Researcher: The target is a DUF3617 family protein from Cereibacter: MLRPTLVLLCLVMPALADESPWLGDWAADPDWCAQAGRTGEVPEAPLRITDSEFLGYENRCRITETDPLQILPGAELVLECVAEGESFADARLLVIDAADSMLMLVPGAEPLRLSRCPDGTAAE

The starting binder is a nanobody, numbered sequentially rather than by an antibody scheme: QLQLVESGGGLVQAGGSLRLSCTASGSTRATGWFRQGPGKEREFVAVIVSGHEFTYYVDSVKGRFTISRDNAKNTLYLQMNSLKSEDTAVYYCAATLKRKTAPIYWGKGTRVTVSS

In silico complex, binder last:
């Protein structure tokens, strides 16, 4: 005579995939990551990409559109930037080709290789 | 549904050139080329993104291959110069639409064989 055993199964939610791997702090020189608290204030600090802003030294822009590439990790960002009281349109193509490496393309300029700054940097 | 038809593949000697075409049934956002060599996984080759016409290439083809498009014809091109035996593959066109939720659309592929 078999006794049914009730096994309570907990639903295990799958880990969320990183849908926006370009977000965070990125630096042309990895040593600049220590200056993340001074982004926008000094030239030797990382740039910062959030879901609404693209921030660099003297380069503060609102992201008006984020278009993921889908066929590879990356996105096109459409920007509205302000300099000396005047707004202007700009763009970036971001391609993530390694876990901590991103290529940034700027219209009319040479591509720039950036290193990801570590998450959770202690405020010390 | 977006449909993609590749053409232009063939047999070519090393050092030669070939131009691939991909005609889409409608407008695309990011459109590119992938390839799959014998016994290998499909790999990225090149992409062109609308708007500012950004292009990006895998390192192994940079300087030899040029991606371009004709928006009036909904046609993507891959000009392949200085071909090498390691470029032998089935070349696939891939495209996405502007919406984030749209799938990636794939063509059936066109074969390129580079002989020495």
């Amino acid at each position: 005579m078999l006794r049914p055993t009730l096994v309570l199964l907990c639903l295990v939610m799958p880990a969320l995939a990183d849908e926006s791997p370009w977000l965070g702090d990125w630096a042309a020189d990895p040593d600049w990551c220590a200056q993340a608290g001074r982004t926008g204030e000094v030239p030797e600090a990382p740039l910062r990409i959030t879901d609404s802003e693209f921030l660099g030294y003297e380069n503060r822009c609102r992201i008006t559109e984020t278009d993921p590439l889908q066929i590879l990790p990356g996105a096109e960002l459409v920007l509205e930037c302000v300099a000396e009281g005047e707004s202007f349109a700009d763009a970036r193509l971001l391609v993530i080709d390694a876990a901590d490496s991103m290529l940034m393309l700027v219209p009319g300029a040479e591509p720039l290789r950036l290193s990801r700054c570590p998450d959770g940097t202690a405020a010390e | 549904q977006l449909q993609l038809v590749e053409s232009g593949g063939g047999l070519v000697q090393a050092g030669g050139s070939l131009r691939l075409s991909c005609t889409a049934s409608g407008s695309t956002r990011a459109t590119g080329w992938f390839r799959q060599g014998p016994g290998k996984e499909r790999e990225f080759v090149a992409v062109i993104v609308s708007g500012h016409e950004f292009t990006y290439y895998v390192d192994s083809v940079k300087g030899r291959f040029t991606i371009s498009r004709d928006n009036a014809k909904n046609t993507l091109y891959l000009q392949m110069n200085s071909l090498k035996s390691e470029d032998t593959a089935v070349y696939y066109c891939a495209a996405t639409l502007k919406r984030k939720t749209a799938p990636i659309y794939w063509g059936k592929g066109t074969r390129v064989t580079v002989s020495s």

Where do they meet?

Modeller: On target strands bearing acidic and hydrophobic side chains, and on adjoining loops, including Leu69 to Leu72. Every structure and outcome here is a computational prediction, not a measurement.

Researcher: The first round is L97H. Binder Leu97 has no stable contact with the target. What happens?

Modeller: The mutation is predicted to be very harmful. The binder can no longer be placed reliably, which the contacts don't explain.

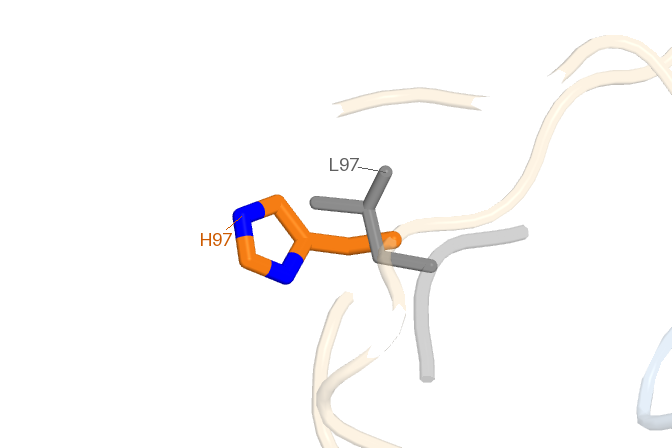
L97H overlaid on the earlier pose, with the old side chain gray and the new orange; target residues, blue in close-ups, are too distant to appear. The close-ups each come from a single predicted structure, whose polar contacts are dashed; some don't hold up in repeat predictions, and the text doesn't count them.

Researcher: What about T96D? Binder Thr96 rests against target Gln70.

Modeller: That is predicted to be helpful, and the variant becomes the current lead. Asp96 keeps the contact and hydrogen-bonds to the backbone of target Gln70 and Ile71. Its carboxylate probably anchors the loop through backbone NH groups.

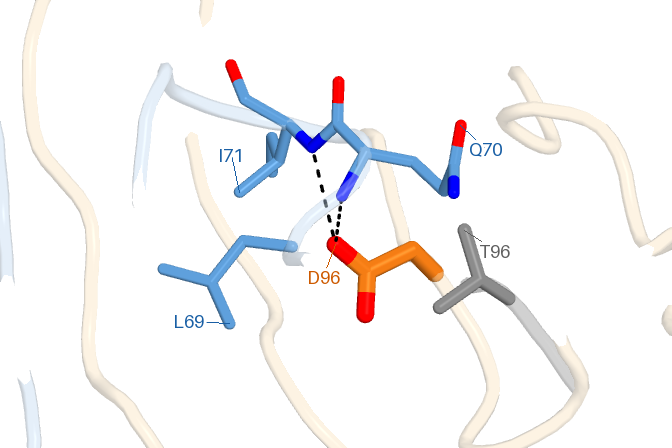
T96D with target Leu69, Gln70 and Ile71.

Researcher: Next is F54L. Binder Phe54 covers target Leu93, Val95, Leu103, Leu105 and Pro111.

Modeller: It is predicted to be deleterious. Leucine reaches only the last three, and binder His52 loses its hydrogen bond to target Glu76. This hydrophobic patch seems to suit the broader phenyl ring.

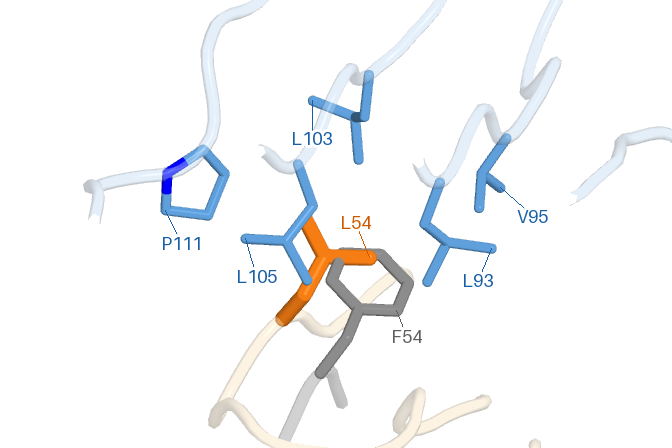
F54L with target Leu93, Val95, Leu103, Leu105 and Pro111.

Researcher: And H52S? Besides that hydrogen bond, binder His52 touches target Leu93 and Leu105.

Modeller: Serine is predicted to be strongly deleterious. It makes no lasting contact, probably being too short to reach the target in this pose.

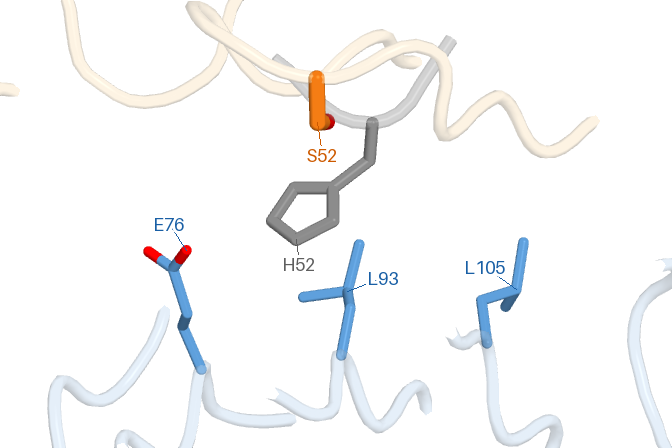
H52S with target Glu76, Leu93 and Leu105.

Researcher: R29I and Y56T come together. Binder Arg29 salt-bridges target Glu76, touches Leu69 and hydrogen-bonds to the Asp67 and Pro68 backbone. Binder Tyr56 meets target Asp97 and Leu103.

Modeller: The pair is predicted to be very harmful. The pose moves, Ile29 lies against target Leu69 and Leu93, and Thr56 only grazes the target. Lost polar bonds and lost aromatic packing could each contribute.

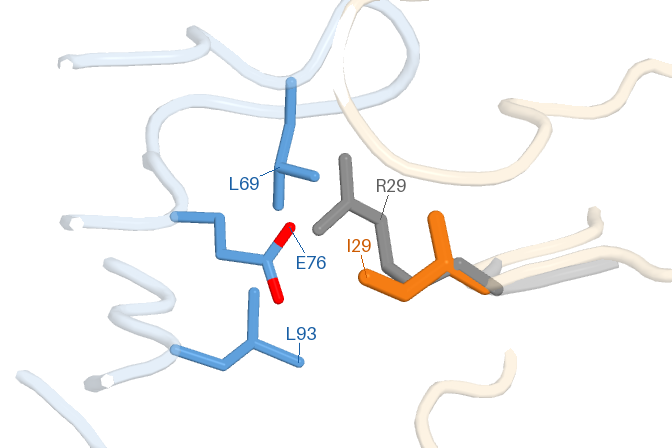
R29I with target Leu69, Glu76 and Leu93, the old binder overlaid on the new pose.

Researcher: What does D96N do, given binder Asp96's bonds to the target loop backbone?

Modeller: It is predicted to be harmful. Asn96 touches target Gln70 without those bonds, as threonine did. Since the size hardly changes, the charged carboxylate appears to be what matters.

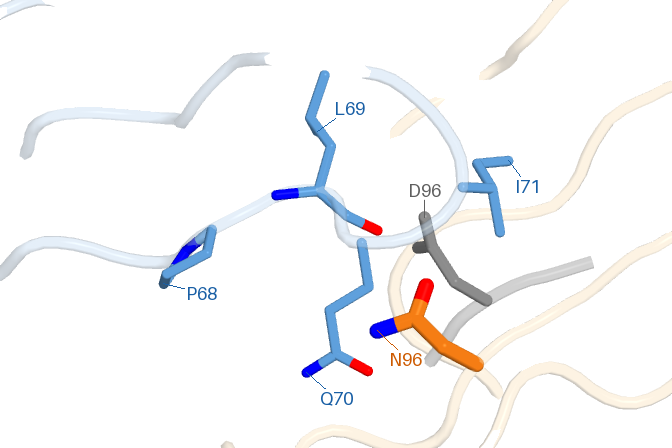
D96N with target Pro68 through Ile71.

Researcher: K98D reverses a charge where binder Lys98 salt-bridges target Asp67.

Modeller: The reversal is predicted to be neutral, and isn't kept. Asp98 has no consistent partner, suggesting that the bridge adds little or that shifted contacts elsewhere compensate.

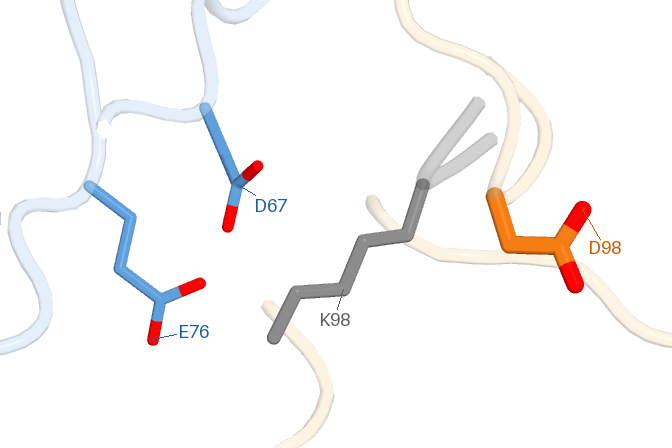
K98D with target Asp67 and Glu76.

Researcher: How about V47Y? Binder Val47 sits against target Ile71 and Leu72.

Modeller: Tyrosine is predicted to be deleterious. It adds contacts with target Leu69 and Leu93 and a hydrogen bond to Glu76, but the pose changes and binder Arg29 loses its salt bridge. Accommodating the ring may cost more than it gains.

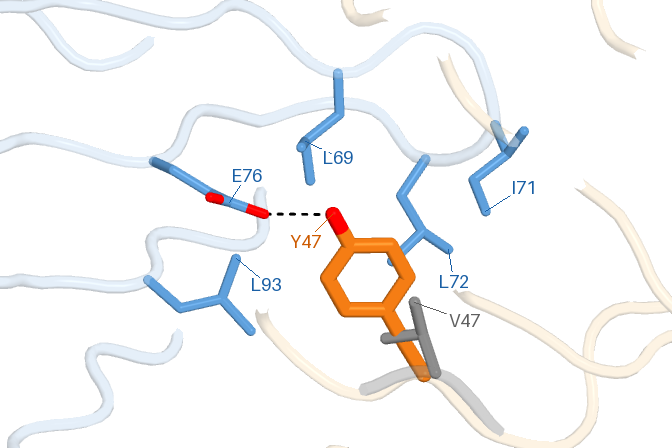
V47Y with target Leu69, Ile71, Leu72, Glu76 and Leu93, the old binder overlaid on the new pose.

Researcher: Now V49L with G51K. Binder Val49 touches target Leu93, while binder Gly51 has no regular partner.

Modeller: Together they are predicted to be beneficial, and both join the current lead. In a shifted pose, Leu49 spans target Leu69, Glu76 and Leu93, while Lys51 salt-bridges target Glu65 and touches Val78. Fuller packing and charge pairing are both plausible reasons, but their effects can't be separated.

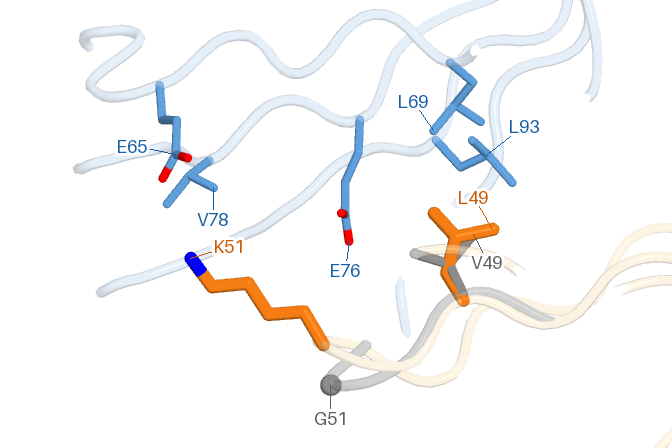
V49L and G51K with target Glu65, Leu69, Glu76, Val78 and Leu93, the old binder overlaid on the new pose.

Researcher: I104V shortens binder Ile104, which leans on target Gln70.

Modeller: That is predicted to be harmless, with no gain, so isoleucine stays. Valine makes the same contact, so the extra carbon seems dispensable.

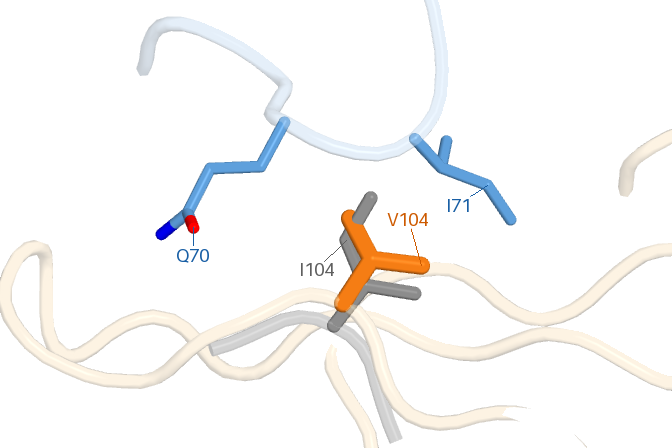
I104V with target Gln70 and Ile71.

Researcher: And F54W with T55Y? Binder Phe54 now contacts target Glu76, Ala91 to Leu93, and Leu105 to Pro107. Binder Thr55 just brushes target Leu105.

Modeller: This combination is predicted to be highly deleterious. Trp54 loses target Glu76, Leu105 and Val106, while Tyr55 remains peripheral. The larger indole may fit poorly, though neither mutation is tested alone.

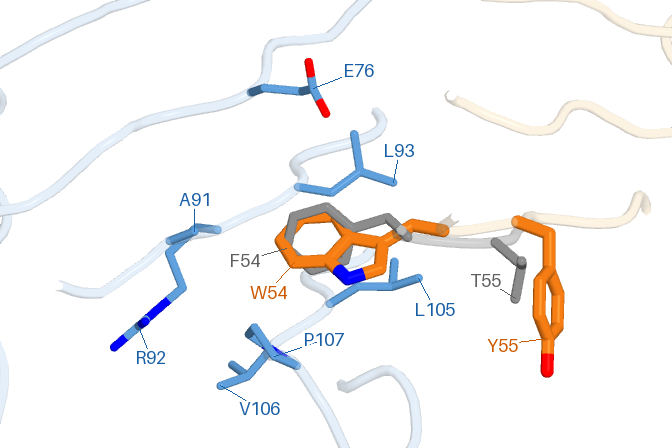
F54W and T55Y with target Glu76, Ala91 to Leu93, and Leu105 to Pro107.

Researcher: K100H and P103Y change two binder residues that only skim target Gln70.

Modeller: They are predicted to be neutral, and neither is kept. His100 makes no stable contact and Tyr103 hardly any, so both probably lie at the margin. Binder Ala102 loses its backbone hydrogen bond to target Gln70 without evident net cost.

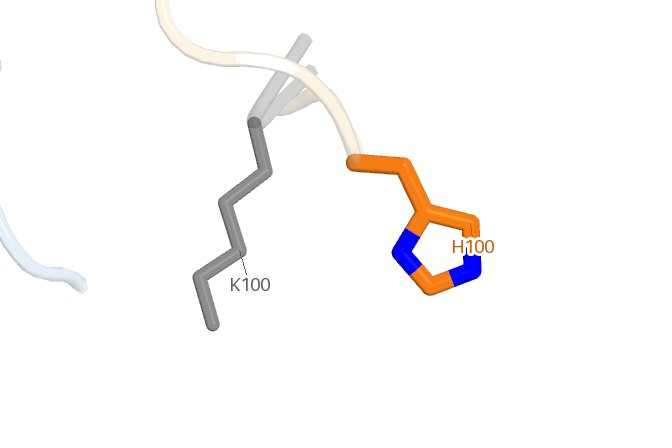
K100H, with no target residue near enough to draw.

Researcher: What of R29H? Binder Arg29 now salt-bridges target Asp67, hydrogen-bonds to the Pro68 backbone and touches Leu69.

Modeller: Histidine is predicted to be helpful and enters the current lead. It rests on target Asp67 and hydrogen-bonds to Glu76. A compact polar ring may fit between these acids better than a long, flexible arginine.

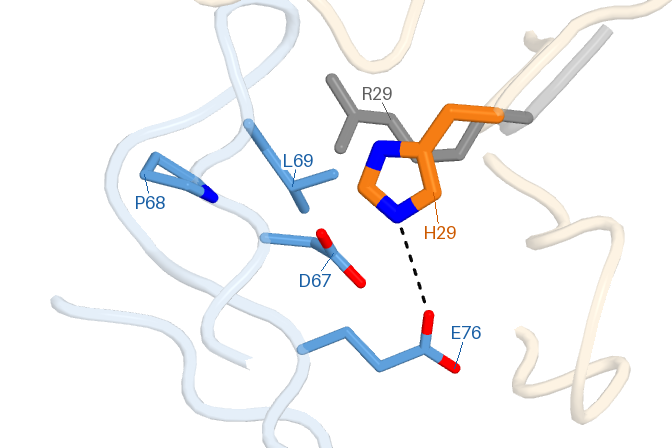
R29H with target Asp67, Pro68, Leu69 and Glu76.

Researcher: Then G32R, where binder Gly32 lightly touches target Ile71?

Modeller: It is predicted to be severely harmful. No reliable pose emerges, perhaps because a large charged side chain has no room beside the mostly hydrophobic target loop.

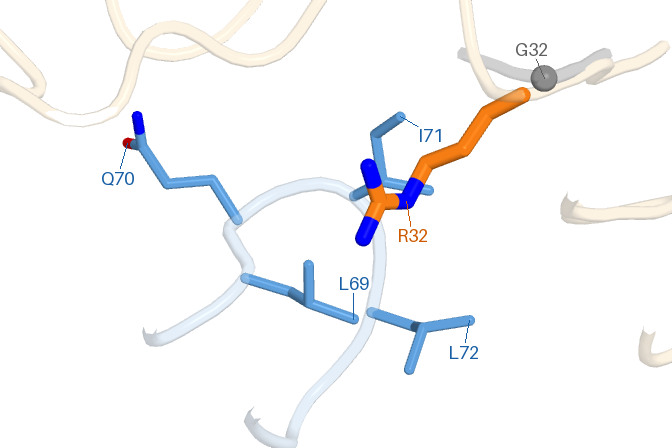
G32R overlaid on the earlier pose, with target Leu69 through Leu72.

Researcher: H52S comes up again. Binder His52 now hydrogen-bonds to target Glu76 and packs against it and Ala91.

Modeller: This time it is predicted to be neutral, and histidine stays. Ser52 preserves the hydrogen bond, which it couldn't before. The intervening mutations and altered pose probably bring target Glu76 within its reach.

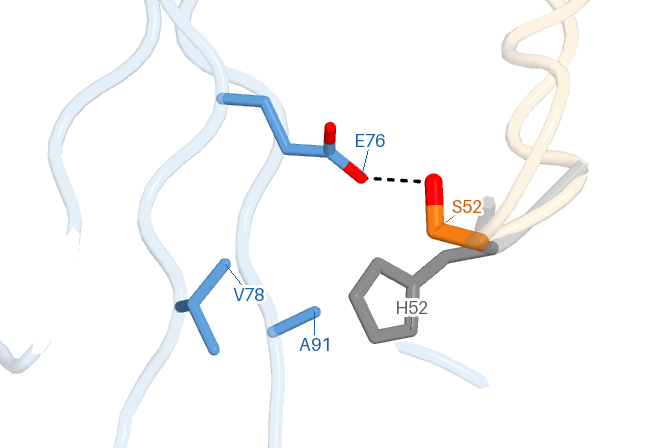
H52S with target Glu76, Val78 and Ala91.

Researcher: And Y56F? Binder Tyr56 lies on target Leu72, Val95 and Leu103.

Modeller: Removing the hydroxyl is predicted to be harmless, and the current lead stands. Phe56 keeps those contacts and adds target Leu105, suggesting that the ring does the work.

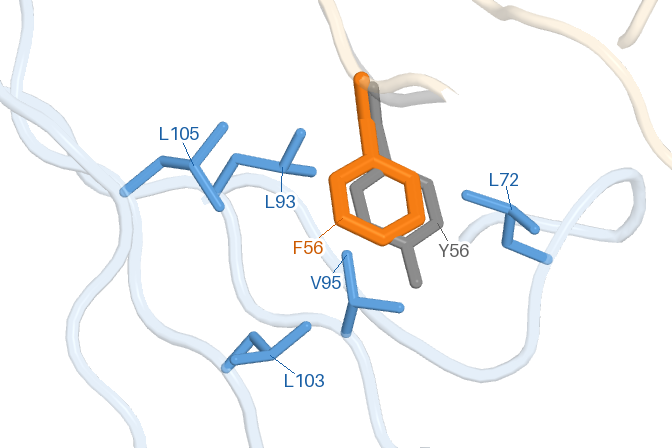
Y56F with target Leu72, Leu93, Val95, Leu103 and Leu105.

Researcher: Which design is best overall?

Modeller: The one carrying R29H, V49L, G51K and T96D, predicted to be far better than the start, with a confidently modelled interface: QLQLVESGGGLVQAGGSLRLSCTASGSTHATGWFRQGPGKEREFVAVILSKHEFTYYVDSVKGRFTISRDNAKNTLYLQMNSLKSEDTAVYYCAADLKRKTAPIYWGKGTRVTVSS

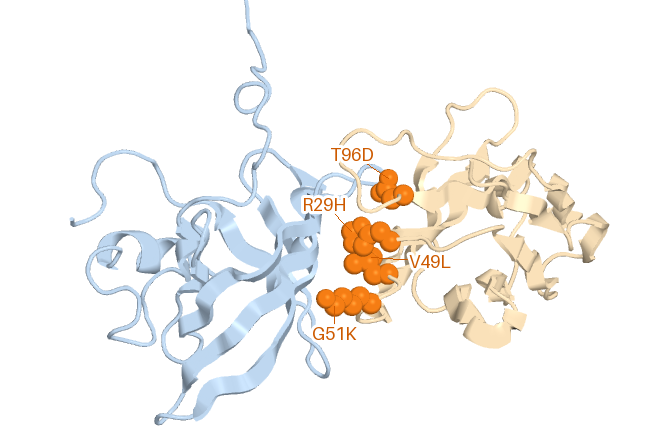
The final complex, with the target pale blue, the binder pale orange and the mutated side chains as orange spheres.

Researcher: So what does this target want from a binder?

Modeller: The predictions favor aspartate at binder position 96 to hold the backbone of target Gln70 and Ile71, while binder Phe34, Phe44 and Val47 pack around that loop. On the target's hydrophobic strands, they favor phenylalanine at 54 and tyrosine or phenylalanine at 56. Facing the target's acids, they favor histidine at 29, a hydrogen-bond donor at 52 that reaches target Glu76, and Leu49 together with Lys51.

They argue against bulky replacements at binder positions 32 and 47, histidine at 97, asparagine at 96 and leucine at 54, and against the pairs R29I with Y56T and F54W with T55Y.